The target was an acyl dehydratase from Actinomycetes. The site was a patch of strands, including V108, and the loops beside them.

Target sequence: MRVFTSPDQLEDAVGADLGASDWLPITQERIDRFADATDDHQWIHVDPERAKAGPFGAPIAHGYLTAALLPALMRQIYRVEARMAVNYGLNKLRFPAPVRVGSSVRAVVRLVEVTKVADAVQVVSTATVEIRGETKPAVVAEVVGRFYL

The binder was an antibody Fv, and it began as: VH: EVQLQESGPSLVKPSQTLSLTCSVTGDSITNTYLSWIRKFPGNKLEYMGYIEAKGDTYYHPSLKSRISITRDTSKNQYYLQLNSVTTEDTATYYCARDNGEYWGQGTSVTVSS VL: DIVLTQSPATLSVTPGDSVSLSCRASQSVDTMLHWYQQKSHESPRLLIKYALFTFSGIPSRFSGSGSGTDFTLSINSVETEDFGMYFCQQFYSGPFTFGGGTKLEIK

Co-folded model of the target and the binder:
């Protein structure tokens, strides 16, 4: 895990691959909790017997669940010491492959751009969420954060 | 360190079945996927297919009727079978793990009568 | 099938030069493109994952850029060990395909 304490350290890391998170197993329990939180109980996510007969052969995570994991996964890779951190948004988000229950995921992160904006540092990162043992990633994203040092 | 090694015949007659083994040492294959890739004379690469950790397979459409990719996790091995070969199947055959993070050394196969 | 067109086919350079190798896809592959190097009598090795990510153990003089249809592999200050073939490969859509390669050779 890399720790950044200044805008200069962040600028120096632009273009660097910051590494990968640990593998996180995606359980049915996690999917069910996300379904409850978002009111999205589509059978492809929450009904194992029906999903087994469905197009994916197993329940799958919501695409937005895998995207919502990005802050937690990225926190294993790098940290910025700041008074406040703001999730400013996403410039790009794609879901190339579904995540079946029982799969494990991890993130890999590269810093793309660091910009000083007023009293903050804006950091743009490419994040890819890999699925263990599968060819396509679960998420391809460009994440924008702002840090008030 | 993870190592991959292809093995099998270097010469196969037309209409026979080409059978290759990819032996993996240094790590278990249970959580990985493996691809078979071949290089034709003239440096053209072809992605033949893969087998994923969960056992799902994908085959190049032009090979689908005659290719099989399997594995035996207890032997830590992957297998390629290519039925009804022709001289156009003459190539160097590679196994590659996890999108080529590891490659075998390759094995040259000639299809000739 | 998605066709990957690599240019130039051959690139002759002196060690110390900086170069860019092009890979152009017939349709968008997002960032689902890898770069490989293959030296004479060796197996391919992975250089760049997902168009942008330099693989572990690859020298920092190698970098990737691009998304969609236009991709570049850059080598800053070519070393004598860098001569050989370079291939791009898409895994966006089956069948997965390789480019025709670029040969990097000494001038």
């Amino acid at each position: 895990m890399r720790v950044f304490t200044s805008p200069d350290q962040l600028e120096d890391a632009v273009g660097a691959d910051l590494g990968a998170s640990d593998w996180l197993p995606i359980t049915q329990e996690r999917i069910d909790r996300f379904a409850d939180a978002t009111d999205d109980h589509q059978w492809i996510h929450v009904d194992p017997e029906r999903a087994k007969a469905g197009p994916f052969g197993a329940p799958i995570a919501h695409g937005y669940l895998t995207a919502a994991l990005l802050p937690a996964l990225m926190r294993q890779i790098y940290r910025v010491e700041a008074r406040m951190a703001v999730n400013y948004g996403l410039n790009k988000l794609r879901f190339p492959a579904p995540v079946r229950v029982g799969s494990s995921v991890r993130a890999v992160v590269r810093l793309v751009e660091v910009t000083k904006v007023a009293d903050a540092v804006q950091v743009v990162s490419t994040a890819t969420v890999e699925i263990r043992g599968e060819t396509k990633p679960a998420v391809v994203a460009e994440v924008v954060g702002r840090f008030y040092l | 360190e993870v190592q991959l090694q292809e093995s099998g015949p270097s010469l196969v007659k037309p209409s026979q079945t080409l059978s290759l083994t990819c032996s993996v040492t240094g790590d278990s294959i249970t959580n990985t996927y493996l691809s078979w890739i071949r290089k034709f004379p003239g440096n053209k690469l072809e992605y033949m297919g893969y087998i994923e950790a969960k056992g799902d397979t994908y085959y190049h459409p032009s090979l689908k009727s005659r290719i099989s990719i399997t594995r035996d996790t207890s032997k830590n091995q992957y297998y390629l079978q290519l039925n009804s070969v022709t001289t156009e199947d003459t190539a160097t055959y590679y196994c590659a793990r996890d999108n080529g993070e590891y490659w075998g050394q390759g094995t040259s196969v000639t299809v000739s009568s | 099938d998605i066709v990957l067109t690599q240019s130039p086919a051959t690139l002759s350079v002196t060690p110390g030069d900086s170069v860019s190798l092009s890979c152009r896809a017939s349709q968008s592959v997002d960032t689902m493109l890898h770069w490989y190097q293959q030296k004479s009598h060796e197996s391919p090795r992975l250089l760049i994952k997902y168009a942008l990510f330099t693989f572990s153990g690859i020298p920092s003089r190698f970098s990737g850029s691009g998304s969609g249809t236009d991709f570049t592999l850059s080598i800053n200050s070519v070393e004598t060990e860098d001569f050989g073939m370079y291939f791009c490969q898409q895994f966006y859509s089956g069948p997965f395909t390789f480019g025709g390669g670029t040969k990097l050779e000494i001038k």

Binder residues carry H: or L: for the heavy or light chain, target residues have no prefix, and numbering is sequential along each chain. All structures and outcomes here came from computation, and none was measured. In the starting design, the heavy chain met the target loop from R132 to T135, while the light chain covered K136, P137 and the strands around R110 and E130.

The first candidate carried L:F91->V, in CDR-L3, where the phenylalanine had packed against K136. The change seemed to hurt predicted binding badly and was dropped. No reliable pose emerged. A short, branched valine may have been a poor substitute for a ring lying along the lysine's hydrocarbon stem.

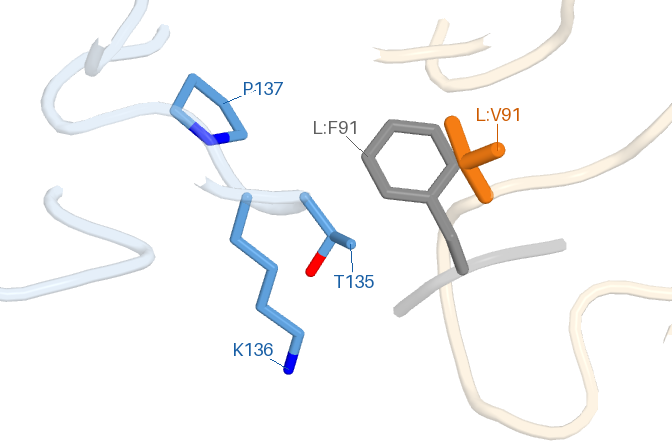
L:F91->V beside T135, K136 and P137, with the old side chain gray, the new one orange and target residues blue. The close-ups each come from a single predicted structure, whose polar contacts are dashed; some don't hold up in repeat predictions, and the text doesn't count them.

The next candidate paired H:K54->R in CDR-H2 with L:L52->T in CDR-L2. The lysine had hydrogen-bonded to S103, and the leucine had packed on R110 and T126, with a backbone hydrogen bond to R110. In this variant, the binder's predicted hold on the target was stronger, and it became the current lead. H:R54 traded S103 for packing on R100, plausible despite their like charges because arginines can stack. L:T52 gave up T126 but kept its contacts with R110. Neither change could be credited alone.

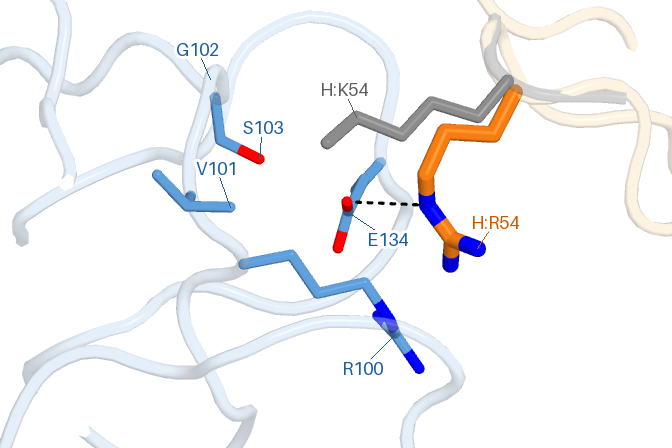
H:K54->R near R100, S103 and E134.

H:T32->A then came with L:F53->K. The CDR-H1 threonine had only grazed G133, while the CDR-L2 phenylalanine had rested on V108 and V109. Predicted binding went down sharply, and the lead stood. The complex could not be modelled with confidence. Replacing a ring with a charge against valines was the likelier cause, though the alanine may have contributed.

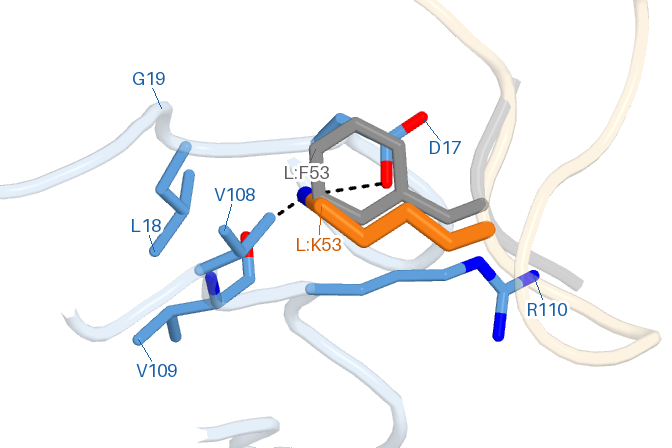
L:F53->K near V108, V109 and R110.

Another candidate combined H:Y33->V with L:F53->I. The CDR-H1 tyrosine had covered G133, E134 and T135, and the phenylalanine V108 and V109. Against the current lead, the computed outcome was about flat, so neither change was kept. H:V33 lost T135, L:I53 held only V108, and L:Y50 slipped off V108. Smaller nonpolar side chains appeared tolerable, at least in this combination.

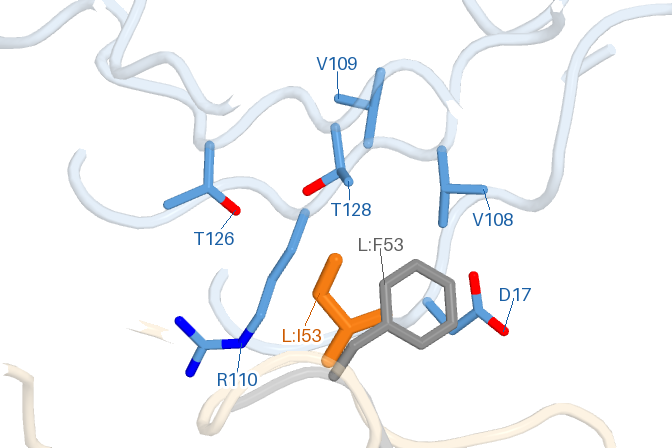
L:F53->I near V108, V109, R110 and T126.

L:F91->G removed the ring that packed on K136. Carrying it, the modelled complex appeared less stable than the current lead, which stayed. Glycine hardly reached K136, and L:M32 shifted from P96 to P137. Lost packing probably mattered, but the contacts did not explain why glycine fared less badly than valine had.

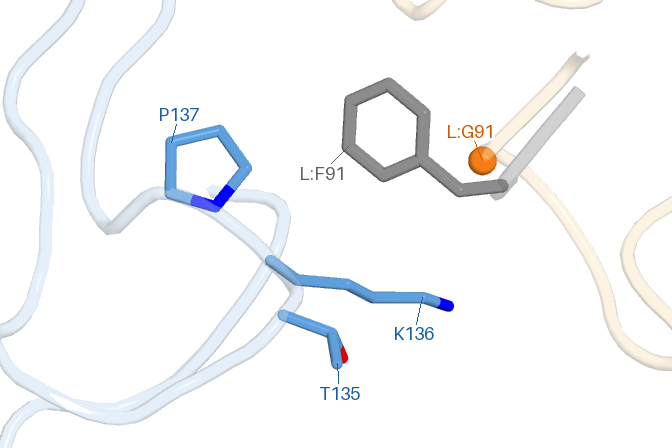
L:F91->G beside T135, K136 and P137.

L:Y50->T and L:F53->N replaced neighbouring aromatics in CDR-L2. The tyrosine had packed on V108, T128 and E130 and hydrogen-bonded to E130, and the phenylalanine had lain on V108 and V109. The pair seemed to do serious harm to predicted binding and was discarded. There was no dependable pose to inspect. Short polar side chains presumably could not cover the strands as the rings had, though the blame could not be divided.

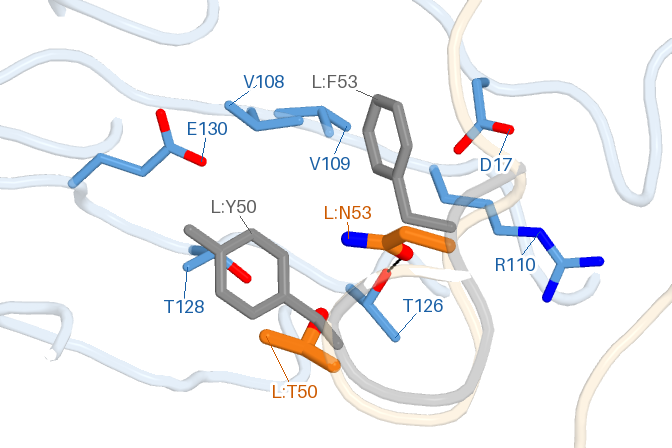
L:Y50->T and L:F53->N near V108, V109, T128 and E130.

L:T54->R altered a CDR-L2 residue that had just brushed D17. The binder's predicted hold was essentially unchanged, and the threonine was retained. L:R54 hydrogen-bonded to D17 through its backbone, and L:M32 gained contact with P137. No salt bridge appeared, which may explain why a positive charge near an aspartate brought no benefit.

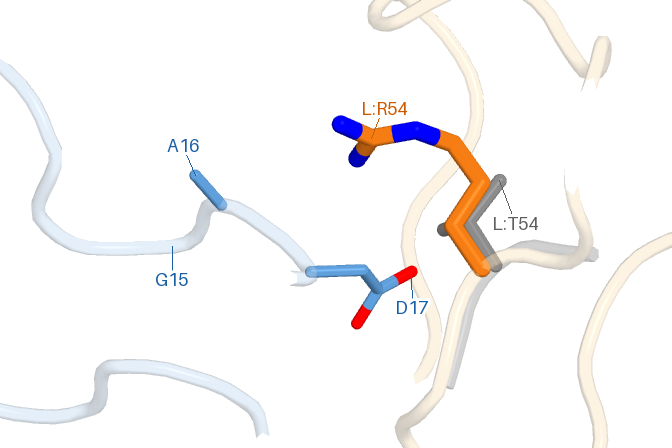
L:T54->R beside G15, A16 and D17.

H:E52->L changed a CDR-H2 glutamate that had packed on E134 and T135 and hydrogen-bonded to T135, including its backbone, while holding its negative charge close to that of E134. Predicted binding went up, and this candidate became the current lead. The leucine simply packed on E134. Relief from charge repulsion probably outweighed the lost hydrogen bonds, a reminder that a well-connected residue can still be a liability.

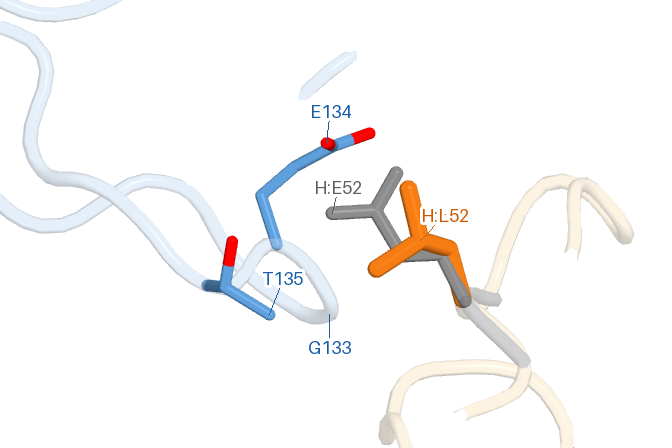
H:E52->L beside G133, E134 and T135.

H:T32->R was then tried with L:F91->W. The threonine had made only glancing contact with G133, and the phenylalanine now packed on both T135 and K136. The computed outcome was strongly negative for binding, leaving the lead in place. No trustworthy pose was found. Tryptophan may have crowded the loop, or arginine may have disturbed CDR-H1, and the pairing could not distinguish these.

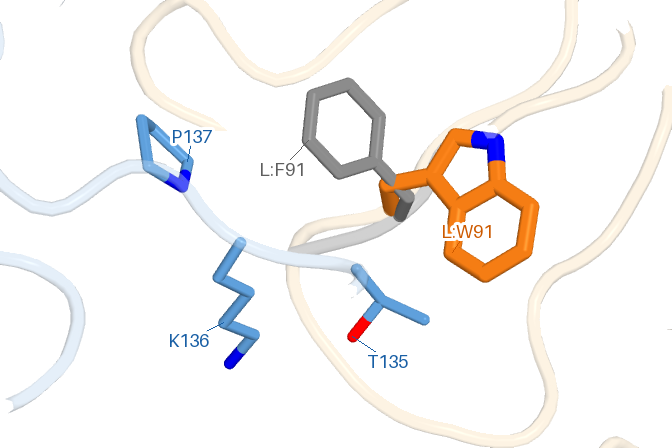
L:F91->W beside T135, K136 and P137.

H:Y50->K in CDR-H2 was joined by H:N99->Y in CDR-H3. The tyrosine had packed on T135, and the asparagine had lain just within reach of E130 and T135. With these changes, the modelled complex appeared far less stable than the current lead, and both were set aside. Its arrangement was too uncertain to show new contacts. A charge in place of the ring, or extra bulk at H:99, could each have disrupted the fit around T135.

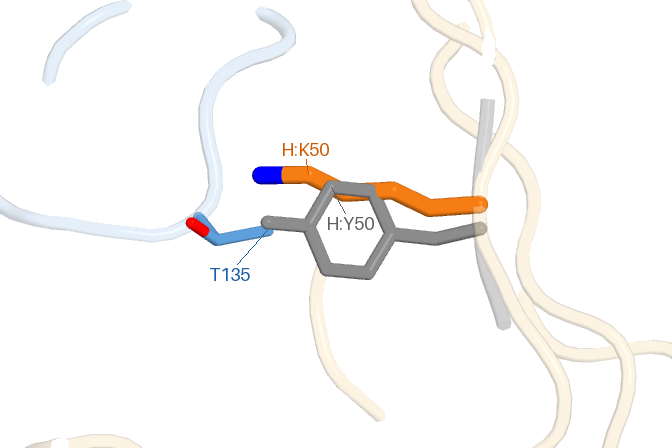
H:Y50->K near T135, with the variant laid onto the earlier design's pose.

The following candidate carried L:D30->Y and L:Y50->K. The CDR-L1 aspartate had made no lasting target contact, whereas the tyrosine had spanned V108, T128 and E130, hydrogen-bonding to E130. Together they seemed to weaken predicted binding greatly, and the lead was kept. No convincing pose resulted. Lysine might in principle have paired with E130, but it probably could not replace the ring's broad packing. An effect of L:D30->Y could not be excluded.

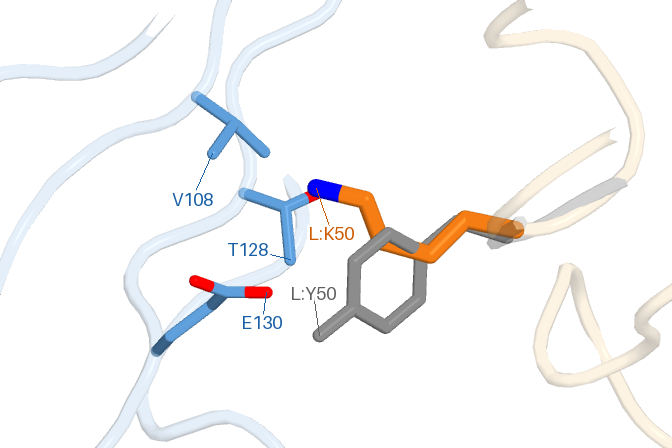
L:Y50->K near V108, T128 and E130, with the variant laid onto the earlier design's pose.

H:Y33->L replaced the tyrosine lying over G133, E134 and T135. The binder's computed hold was about the same, so the change was not adopted. Leucine kept G133 and T135. H:N99 gained a hydrogen bond to the E134 backbone, while H:N31 lost its backbone bond with G133. These shifts may have roughly cancelled.

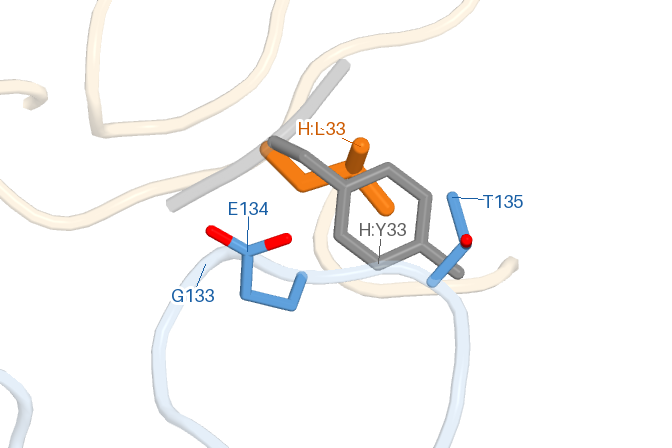
H:Y33->L beside G133, E134 and T135.

H:Y33->V returned, this time with L:T31->V. The tyrosine had packed from G133 to T135, and the CDR-L1 threonine had only skimmed K92 and V140. Predicted binding rose, making this the current lead. H:V33 touched only G133, while H:N99 packed on T135 and hydrogen-bonded to the E134 backbone. L:V31 packed on V140, which plausibly suited a methyl group better than threonine's hydroxyl. Earlier candidates with a smaller H:33 had been neutral, hinting that L:V31 mattered, but it was never tested alone.

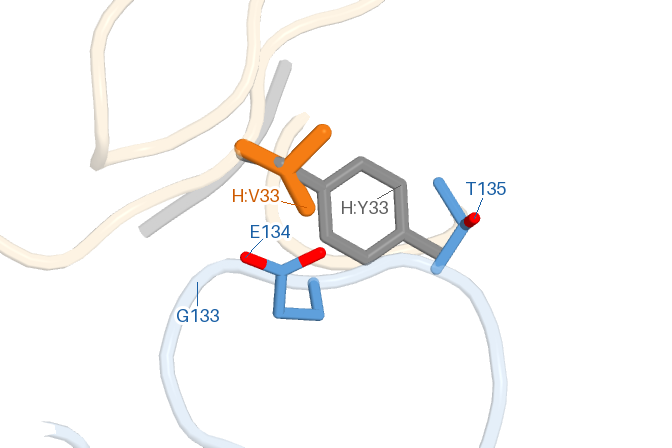
H:Y33->V beside G133, E134 and T135.

L:T54->Y changed a threonine whose backbone by now hydrogen-bonded to D17. Relative to the current lead, the computed outcome was negative for binding, and the change was rejected. The tyrosine packed on G15, A16 and D17 and hydrogen-bonded to the G15 backbone, but the backbone bond to D17 was gone. H:N99 also moved its hydrogen bond from the E134 backbone to that of T135. Since arginine had been tolerated here, size alone was an unlikely cause, and the ring may instead have nudged the pose.

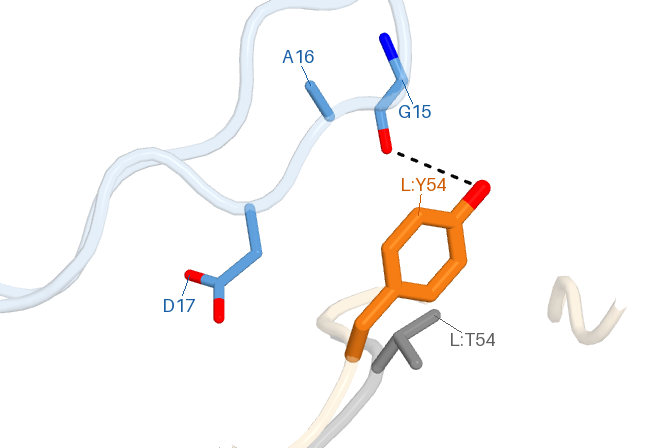
L:T54->Y beside G15, A16 and D17.

The best design overall therefore carried H:Y33->V, H:E52->L, H:K54->R, L:T31->V and L:L52->T. It had a confidently modelled interface and was predicted to bind far better than the start.

Its sequence was: VH: EVQLQESGPSLVKPSQTLSLTCSVTGDSITNTVLSWIRKFPGNKLEYMGYILARGDTYYHPSLKSRISITRDTSKNQYYLQLNSVTTEDTATYYCARDNGEYWGQGTSVTVSS VL: DIVLTQSPATLSVTPGDSVSLSCRASQSVDVMLHWYQQKSHESPRLLIKYATFTFSGIPSRFSGSGSGTDFTLSINSVETEDFGMYFCQQFYSGPFTFGGGTKLEIK

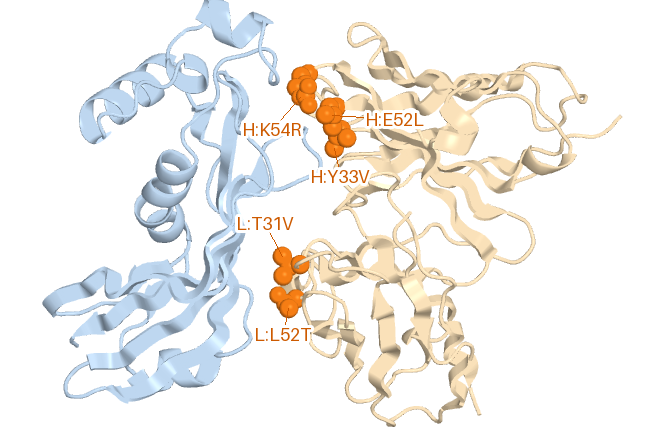
The whole final complex, with the target pale blue, the binder pale orange and side chains that differ from the start as orange spheres.

On the target's strands, the predictions favored tyrosine at L:50, covering V108 and T128 and bonding to E130, and a hydrophobic residue at L:53. Phenylalanine served there, and isoleucine was tolerated in one pairing. The best design also placed a small nonpolar L:31 against V140, backbone bonds from L:52 to R110 and L:54 to D17, and salt bridges from L:K49 to E130 and L:D30 to K92.

Along the loop from R132 to P137, they favored keeping L:F91 and H:Y50, with an uncharged leucine at H:52 beside E134. H:33 did not need a ring, and arginine at H:54 packed on R100 and ultimately formed a salt bridge with E134. The predictions argued against an acid at H:52, a smaller residue at L:91 and tyrosine at L:54. On the evidence of paired changes only, they also disfavored tryptophan at L:91 and lysine or short polar residues in place of the rings at L:50, L:53 and H:50.